A nanobody against a PilZ domain: replacements at a tryptophan surface flanked by charge

The site poses a mixed chemical problem. An exposed tryptophan offers a broad hydrophobic surface, but arginines and glutamates surround it, so a side chain that reaches for the ring may also meet a charge of either sign. Beside it runs a glycine-rich stretch with little side chain to grip. The target is a PilZ domain-containing protein from Hyphomonas, and the sequence shown may be only one domain of it. The binder is a nanobody. Both the structures and the verdicts on binding here come from computation; none has been measured at the bench.

Target sequence: MTTMNRRGRRTQLAETGLIRIGLFRKLQCEIRDVSPGGARIVIPEGAELPEEFRMRLPHFKTPRHCIRRWQCGSETGVEFKQD
Starting nanobody: QVQLVESGGGLVQAGGSLRLSCAASGNIADSYLMGWYRQTPGSQRELVATIRLRKGEPAGNTNYVDSVKGRFTISGDNAKNTVYLQMSSLKPEDTAVYYCNLLNIVGGGRIKDNYWGQGTQVTVSS

Modelled complex:
Amino acid sequence: MTTMNRRGRRTQLAETGLIRIGLFRKLQCEIRDVSPGGARIVIPEGAELPEEFRMRLPHFKTPRHCIRRWQCGSETGVEFKQD
Amino acid sequence: QVQLVESGGGLVQAGGSLRLSCAASGNIADSYLMGWYRQTPGSQRELVATIRLRKGEPAGNTNYVDSVKGRFTISGDNAKNTVYLQMSSLKPEDTAVYYCNLLNIVGGGRIKDNYWGQGTQVTVSS
């Protein structure tokens, strides 16, 4: 638990996601924020993501189908496709 | 609702400089992405530069299209919800209408809203 009395900002604990690209490529990412509908992740500099991919996250039982919605530097916002 | 007002466009000779400004007003989220796109007639809008902004924090990550790296610099003033594009070493290829864009971002990195300005013309003569 970080401090709760400062400017409303606190250090968040980073968790690791695993992105699968094609049959054989895997890419680790840092998960900076997550909700039932999406995630904000950090990927390695220079890495390229397709518009859609699957990602395993620590608090989900199955990999999520992700749609890349925005990207700025190494920071990427994804939405989870749901049925 | 958010309004975006671009300014700073105009006519300049190749090798010159311009500084574009985009002021955002209205219902802007605590976390947002602003940027500049450009468009020539008959083409799709092309990303130029973006910058991550959060209220109460310094400006975050930036991103540039390869063709402008080293020549253009995006910066932001979180207190004024305003971003700037400093364009240097301008080339005739940079001639376009430049549009400001703002994405309101909510929990989990999702886009809540997407807004565009009306555009400002930049013309670079040889």
């Amino acid at each position: 638990m970080t401090t709760m009395n400062r400017r409303g900002r606190r250090t968040q604990l980073a968790e690791t996601g695993l992105i699968r690209i094609g049959l054989f490529r895997k890419l680790q990412c840092e998960i900076r924020d997550v909700s039932p509908g999406g995630a904000r992740i950090v990927i390695p500099e220079g890495a390229e993501l397709p518009e859609e991919f699957r990602m395993r996250l620590p608090h989900f039982k199955t990999p999520r189908h992700c749609i890349r919605r925005w990207q700025c530097g190494s920071e990427t916002g994804v939405e989870f496709k749901q049925d | 609702q958010v309004q975006l007002v671009e300014s700073g466009g105009g006519l300049v000779q190749a090798g010159g400089s311009l500084r574009l400004s985009c002021a955002a007003s209205g219902n802007i989220a605590d976390s947002y992405l602003m940027g500049w796109y450009r468009q020539t007639p008959g083409s799709q809008r092309e990303l130029v530069a973006t910058i991550r902004l959060r209220k109460g924090e310094p400006a975050g990550n930036t991103n540039y299209v390869d063709s402008v790296k080293g020549r253009f610099t995006i910066s932001g003033d979180n207190a004024k919800n305003t971003v700037y594009l400093q364009m240097s070493s301008l080339k005739p290829e940079d001639t376009a209408v430049y549009y400001c864009n703002l994405l309101n971002i909510v929990g989990g990195g999702r886009i809540k809203d997407n807004y565009w300005g009306q555009g400002t013309q930049v013309t670079v003569s040889s």

Residues are numbered sequentially along each chain, not by an antibody scheme. In the starting model, binder L33 (CDR1) and I105 and I111 (CDR3) pack against target W70. Binder R52 (CDR2) also lies there and pairs with target E75, though target R40 is close by. Binder E57 forms a salt bridge with target R9. In CDR3, binder G108 and G109 hydrogen-bond to the target through their backbones, and R110 rests on target G37 and G38. This design is the first reference.

The first candidate is G109->F, in CDR3. After this replacement, the binder is predicted to show a loss in affinity relative to the reference. G109 makes a backbone hydrogen bond to target W70, and the new complex is not modelled confidently enough to say whether it survives. A large ring where there was no side chain may crowd this pose. The reference stands.

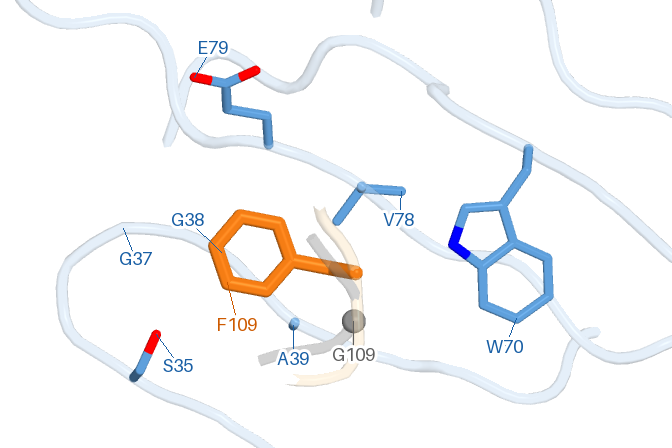
Close-up of G109->F, old side chain gray, new one orange and target residues blue, including W70, G37 and G38. Only one of the repeated predictions is pictured each time, with dashes for its possible hydrogen bonds; a bond that most other predictions lack is treated as absent in the text.

The next candidate is L33->T, in CDR1. For this variant, predicted binding deteriorates sharply. L33 packs on target W70 and C72, and no reliable pose replaces that arrangement. Threonine is smaller and more polar, so it probably covers the tryptophan less well. The leucine stays.

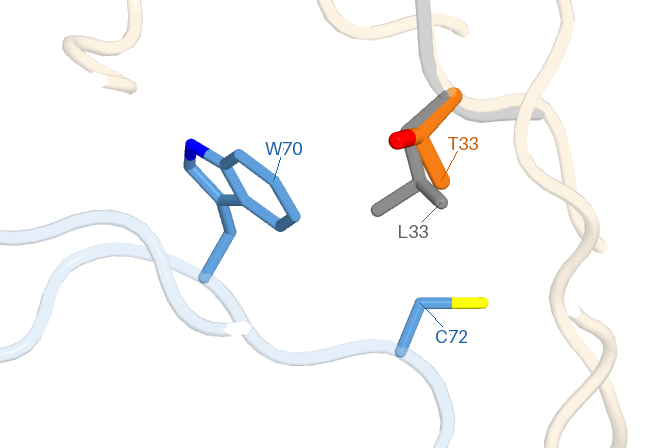
Close-up of L33->T, laid onto the earlier design's pose, with target W70 and C72.

Three replacements come together next: E57->Y + I105->Q + G109->D. Their combined effect on binding is predicted to be strongly negative. They touch the salt bridge to target R9, the packing on W70 and the backbone hydrogen bond to W70, respectively. Swapping hydrophobic I105 for a polar side chain is a plausible cost, but the model is too uncertain to divide the blame. The reference is unchanged.

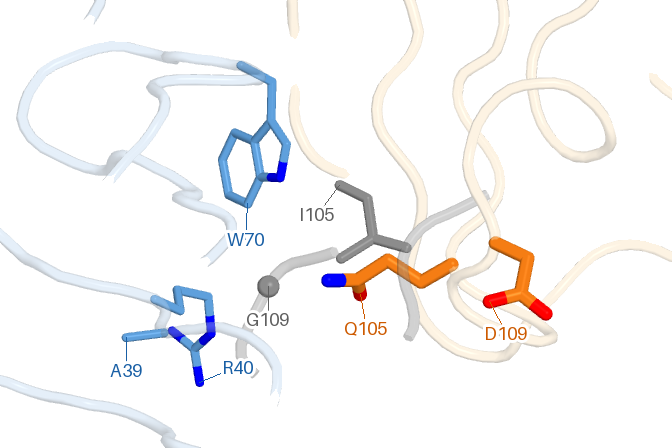
Close-up of G109->D and I105->Q, laid onto the earlier design's pose, with target A39, R40 and W70.

R110->Y is tested alone. In simulations of the complex, this variant is predicted to bind much less favorably than the reference. R110 lies along target G37 and G38; the tyrosine's position cannot be read with confidence. Its bulky ring may fit poorly there, but the contacts do not settle the matter. R110 is retained.

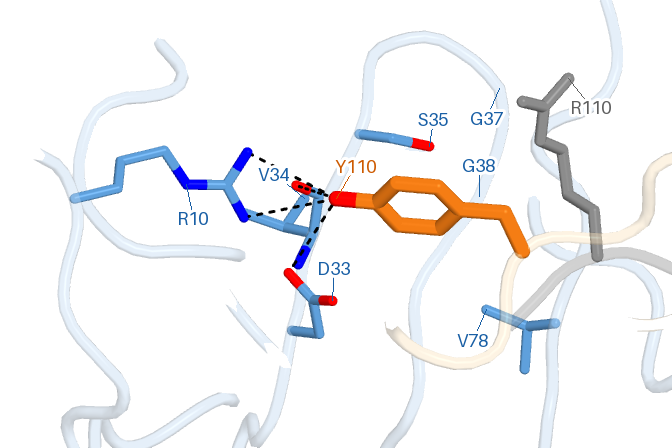
Close-up of R110->Y, with target S35, G37, G38 and V78 among the residues drawn.

G107->N follows, also in CDR3. After this replacement, the binder is predicted to suffer a large loss in affinity relative to the reference. G107 itself makes only marginal contact with target D33 and S35, so little direct binding is at stake. Glycine allows backbone shapes that other residues resist, and the loop may depend on that freedom. The glycine remains.

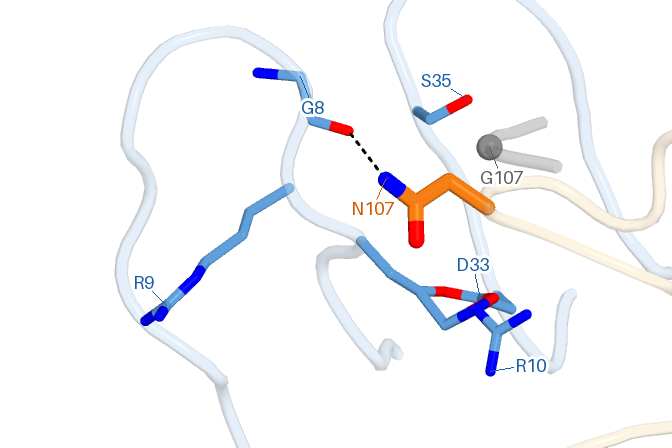
Close-up of G107->N, with target G8, R9, R10, D33 and S35.

The following candidate is L103->W + G108->D + G109->D. For this variant, predicted binding again deteriorates sharply. L103 scarcely meets target W70, whereas G108 bonds through its backbone to target D33, A39 and R40, and G109 to W70. One of the new acids would arrive near D33, where like charges could repel, but the three effects cannot be separated. None is kept.

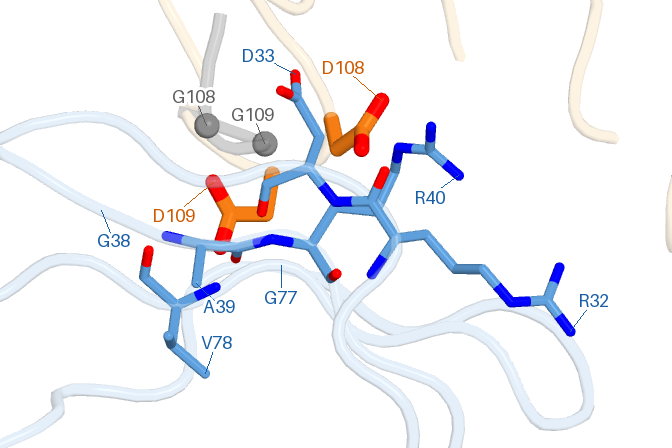
Close-up of G109->D and G108->D, laid onto the earlier design's pose, with target D33, A39 and R40 among the residues drawn.

L53->M, in CDR2, is a single replacement. Its predicted effect on binding is neutral. Neither side chain holds a steady contact with the target, and one hydrophobic residue replaces another, which probably explains the parity. The neighboring binder R54 gains a salt bridge with target E75 in the model, without a predicted benefit. The reference keeps L53.

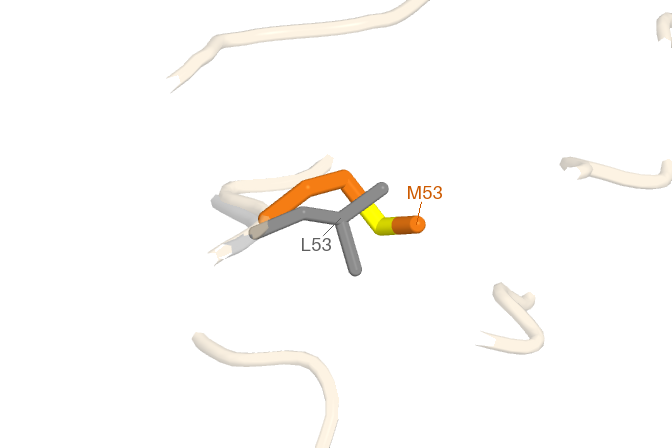
Close-up of L53->M, with no target residue close enough to be drawn.

Next comes R54->Y + G109->D + R110->L. In simulations of the complex, this variant is expected to bind far less favorably than the reference. R54 sits near target R9 and R40, so removing its charge could have relieved repulsion. The other two replacements alter the backbone-bonded G109 and the arginine along G37 and G38. With no dependable pose, the loss belongs to the set, and the set is dropped.

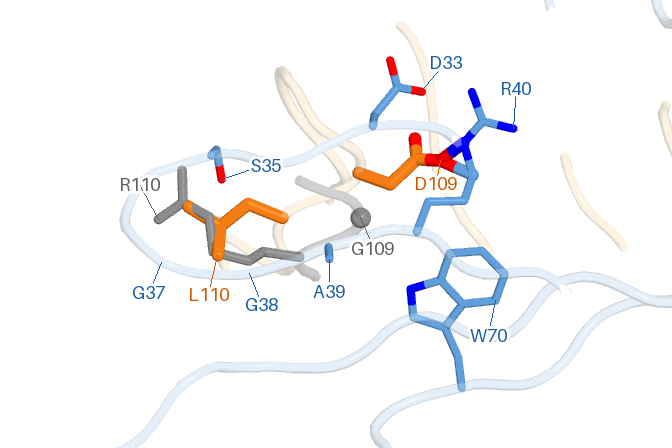
Close-up of G109->D and R110->L, with target G37, G38, R40 and W70 among the residues drawn.

R52->L, in CDR2, is tried alone. After this replacement, the binder is predicted to show a gain in affinity over the reference. R52 packs on target W70, C72 and E75 and pairs with E75, but lies close to the like-charged R40. L52 gives up the salt bridge and keeps all the packing. A hydrophobic side chain probably suits W70 better while ending the repulsion. Binder S31 also gains a hydrogen bond to R40, and N61 one to the backbone of C72. R52->L is carried forward in the new reference.

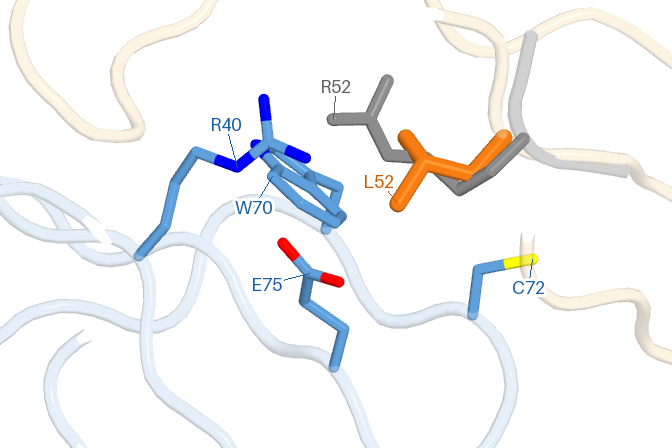
Close-up of R52->L, with target R40, W70, C72 and E75.

On this background comes A29->F + G109->F + I111->E. For this variant, predicted binding deteriorates sharply. A29 has no steady target contact, G109 bonds to W70 through its backbone, and I111 packs on target R69 and W70. An acid at 111 gives up hydrophobic character beside the tryptophan, a likely cost, though the three are not isolated and the pose is unclear. The reference remains the R52->L design.

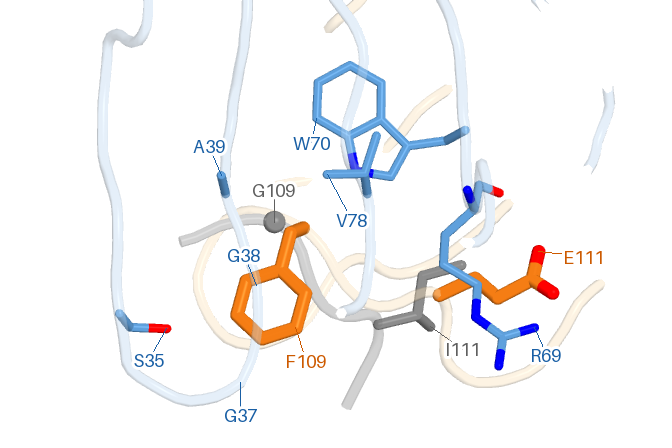
Close-up of G109->F and I111->E, with target G37, G38, R69 and W70 among the residues drawn.

R54->Y + G108->K + G109->S is next. The combined effect on binding is predicted to be strongly negative. R54 is still close to target R40, while G108 and G109 supply backbone hydrogen bonds to R40 and W70. Lysine at 108 would add positive charge near R40, a possible source of repulsion, but no trustworthy contacts identify the culprit. All three are set aside.

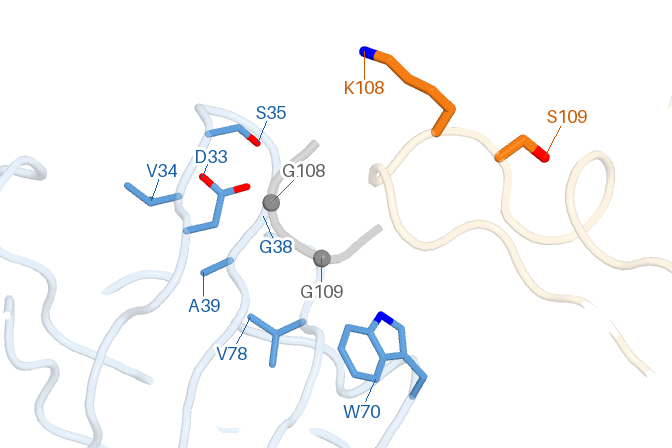
Close-up of G108->K and G109->S, laid onto the earlier design's pose, with target D33, S35, A39 and W70 among the residues drawn.

Another candidate combines I51->L + L52->F + R110->H. In simulations of the complex, it is predicted to bind about as favorably as the reference. F52 keeps the packing on W70, C72 and E75 and adds R40. H110 loses the salt bridge that R110 makes with target E79 in this reference, but hydrogen-bonds to S35 and still packs on G37. Position 51 changes little. Gains and losses probably offset each other, and the reference is kept.

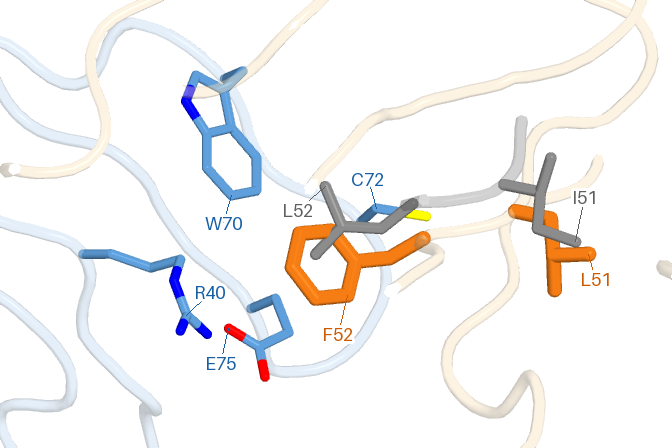
Close-up of L52->F and I51->L, with target R40, W70, C72 and E75.

L52->A + G108->Q + R110->K follows. After these replacements, the binder is predicted to show a large loss in affinity relative to the reference. Alanine offers much less surface to W70, C72 and E75 than leucine, a likely handicap. Lysine preserves the positive charge at 110, yet that does not rescue the set. The model gives no firm pose, so the shares stay unknown and the reference is unchanged.

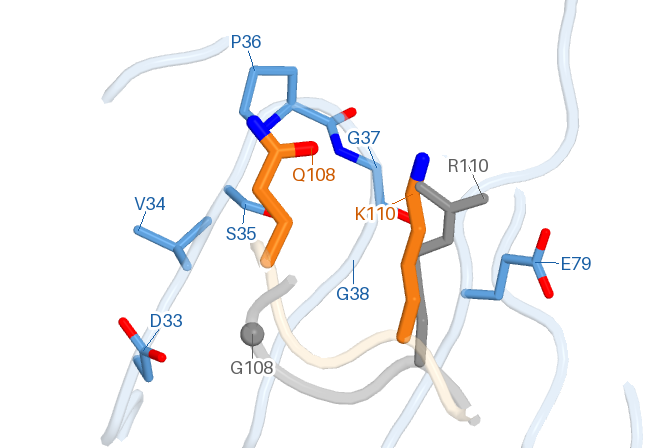
Close-up of G108->Q and R110->K, laid onto the earlier design's pose, with target D33, S35, G37 and E79 among the residues drawn.

T50->Q + L52->I + G108->S is the next combination. For this variant, binding probably persists unchanged, according to the prediction. I52 retains the packing on W70, C72 and E75, as expected of a similar hydrophobic side chain. S108 loses the backbone pairing with R40 but hydrogen-bonds to D33 and packs on D33, V34 and A39. Q50 remains peripheral. The reference is not replaced.

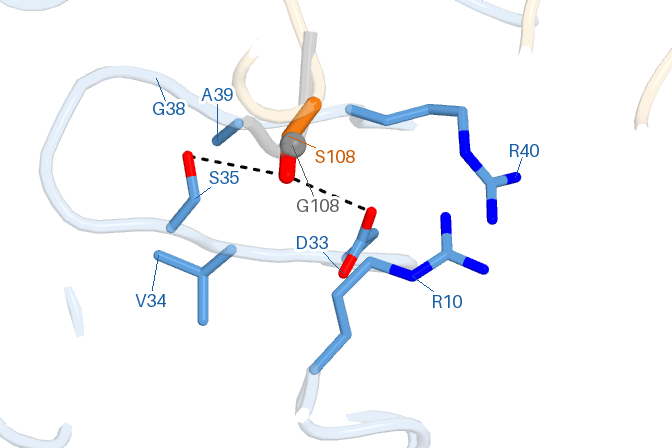
Close-up of G108->S, with target D33, V34, A39 and R40 among the residues drawn.

R110->P is tested by itself. Its predicted effect on binding is negative. The salt bridge to target E79 disappears, and packing moves from G37 to G38; the hydrogen bond from binder S31 to R40 is also lost. Proline carries no charge to pair with E79, which probably contributes. R110 stays.

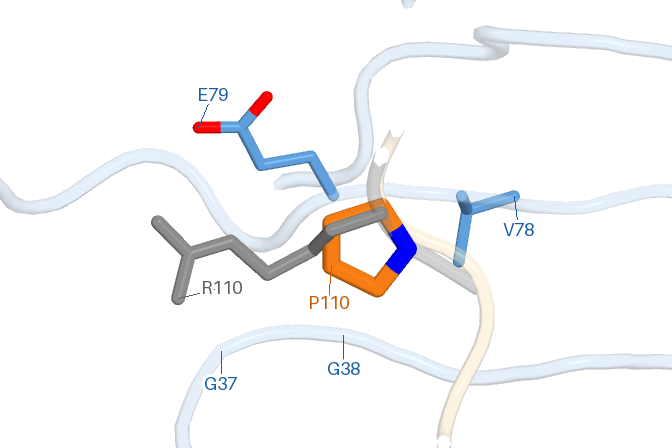
Close-up of R110->P, with target G37, G38, V78 and E79.

A29->F + R54->G + G109->F comes next. In simulations of the complex, this variant is predicted to bind better than the reference. The pose shifts. F109 now packs on target G37, G38, A39, G77, V78 and E79 while retaining its backbone hydrogen bond to W70. G54 no longer places a positive charge near R40, and binder E57 forms a salt bridge with R40. F29 has no steady target contact. The broad aromatic packing is a likely contributor, but the gain belongs to the trio, and all three replacements are carried forward.

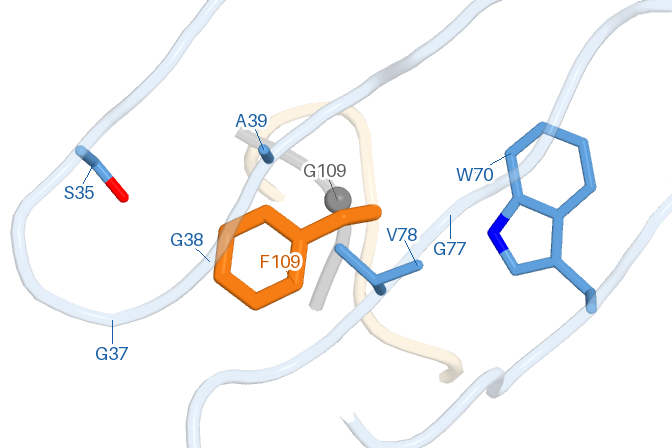
Close-up of G109->F, with target G37, G38, W70 and V78 among the residues drawn.

On this new reference, F109->S is tried alone. After this replacement, the binder is predicted to show a loss in affinity relative to the reference. S109 hydrogen-bonds to the backbone of target A39 and V78 and keeps its own backbone bond to W70, but packs only on A39 and G77. Binder L33 also loses its packing on W70. The smaller side chain probably buries too little surface for its new hydrogen bonds to compensate. F109 stays.

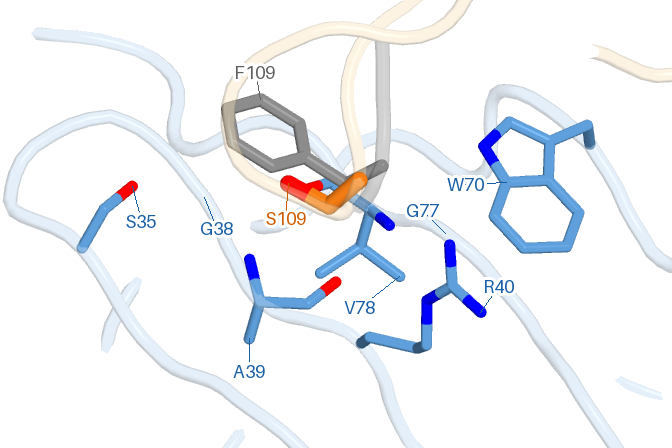
Close-up of F109->S, with target A39, W70, G77 and V78 among the residues drawn.

The best design therefore carries A29->F, R52->L, R54->G and G109->F. Its affinity is predicted to be far better than that of the starting nanobody, through an interface modelled with moderate confidence.

Final nanobody: QVQLVESGGGLVQAGGSLRLSCAASGNIFDSYLMGWYRQTPGSQRELVATILLGKGEPAGNTNYVDSVKGRFTISGDNAKNTVYLQMSSLKPEDTAVYYCNLLNIVGGFRIKDNYWGQGTQVTVSS

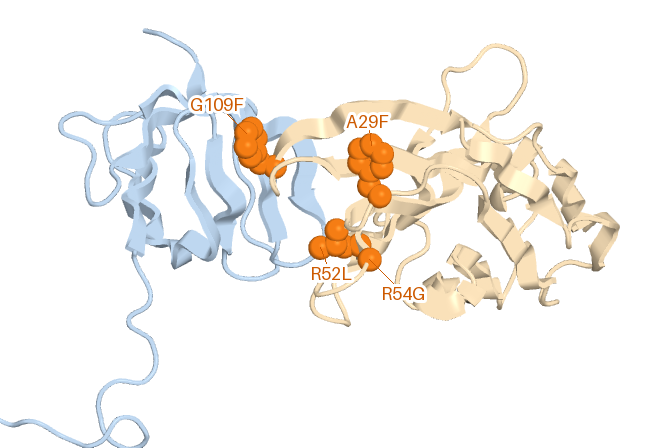
The whole final complex, target pale blue and binder pale orange, with the side chains that differ from the start as orange spheres.

The predictions favor a binder that covers target W70 with hydrophobic side chains. L33 is the clearest case, since threonine there is costly on its own. Position 52 wants a hydrophobic residue of some size: leucine improves on arginine, and isoleucine and phenylalanine are tolerated within combinations, while alanine appears only in a failed set. I105 and I111 also pack on W70; their polar or acidic replacements fail, but always in company.

The glycine-rich stretch and its neighbors, G37 to A39 and G77 to E79, favor a large aromatic side chain from position 109, but only in the right setting. Phenylalanine fails there alone in the starting design and succeeds alongside A29->F and R54->G; which partner matters is unresolved. Once it is in place, serine is worse. Aspartate at 109 occurs only in failed combinations.

Position 110 favors arginine, which can pair with target E79. Tyrosine and proline lose ground alone, histidine holds level only in a combination, and leucine and lysine appear only in failed sets. G107 is best left as glycine, at least in preference to asparagine. G108 tolerates serine in one combination, whereas aspartate, lysine and glutamine there appear only in failures.

Around target R40, the predictions favor avoiding extra positive charge from the binder, and an acid such as E57 can pair with it. That case is firmest at position 52. At 54, glycine belongs to a successful set and tyrosine only to failed ones, so its own contribution remains open.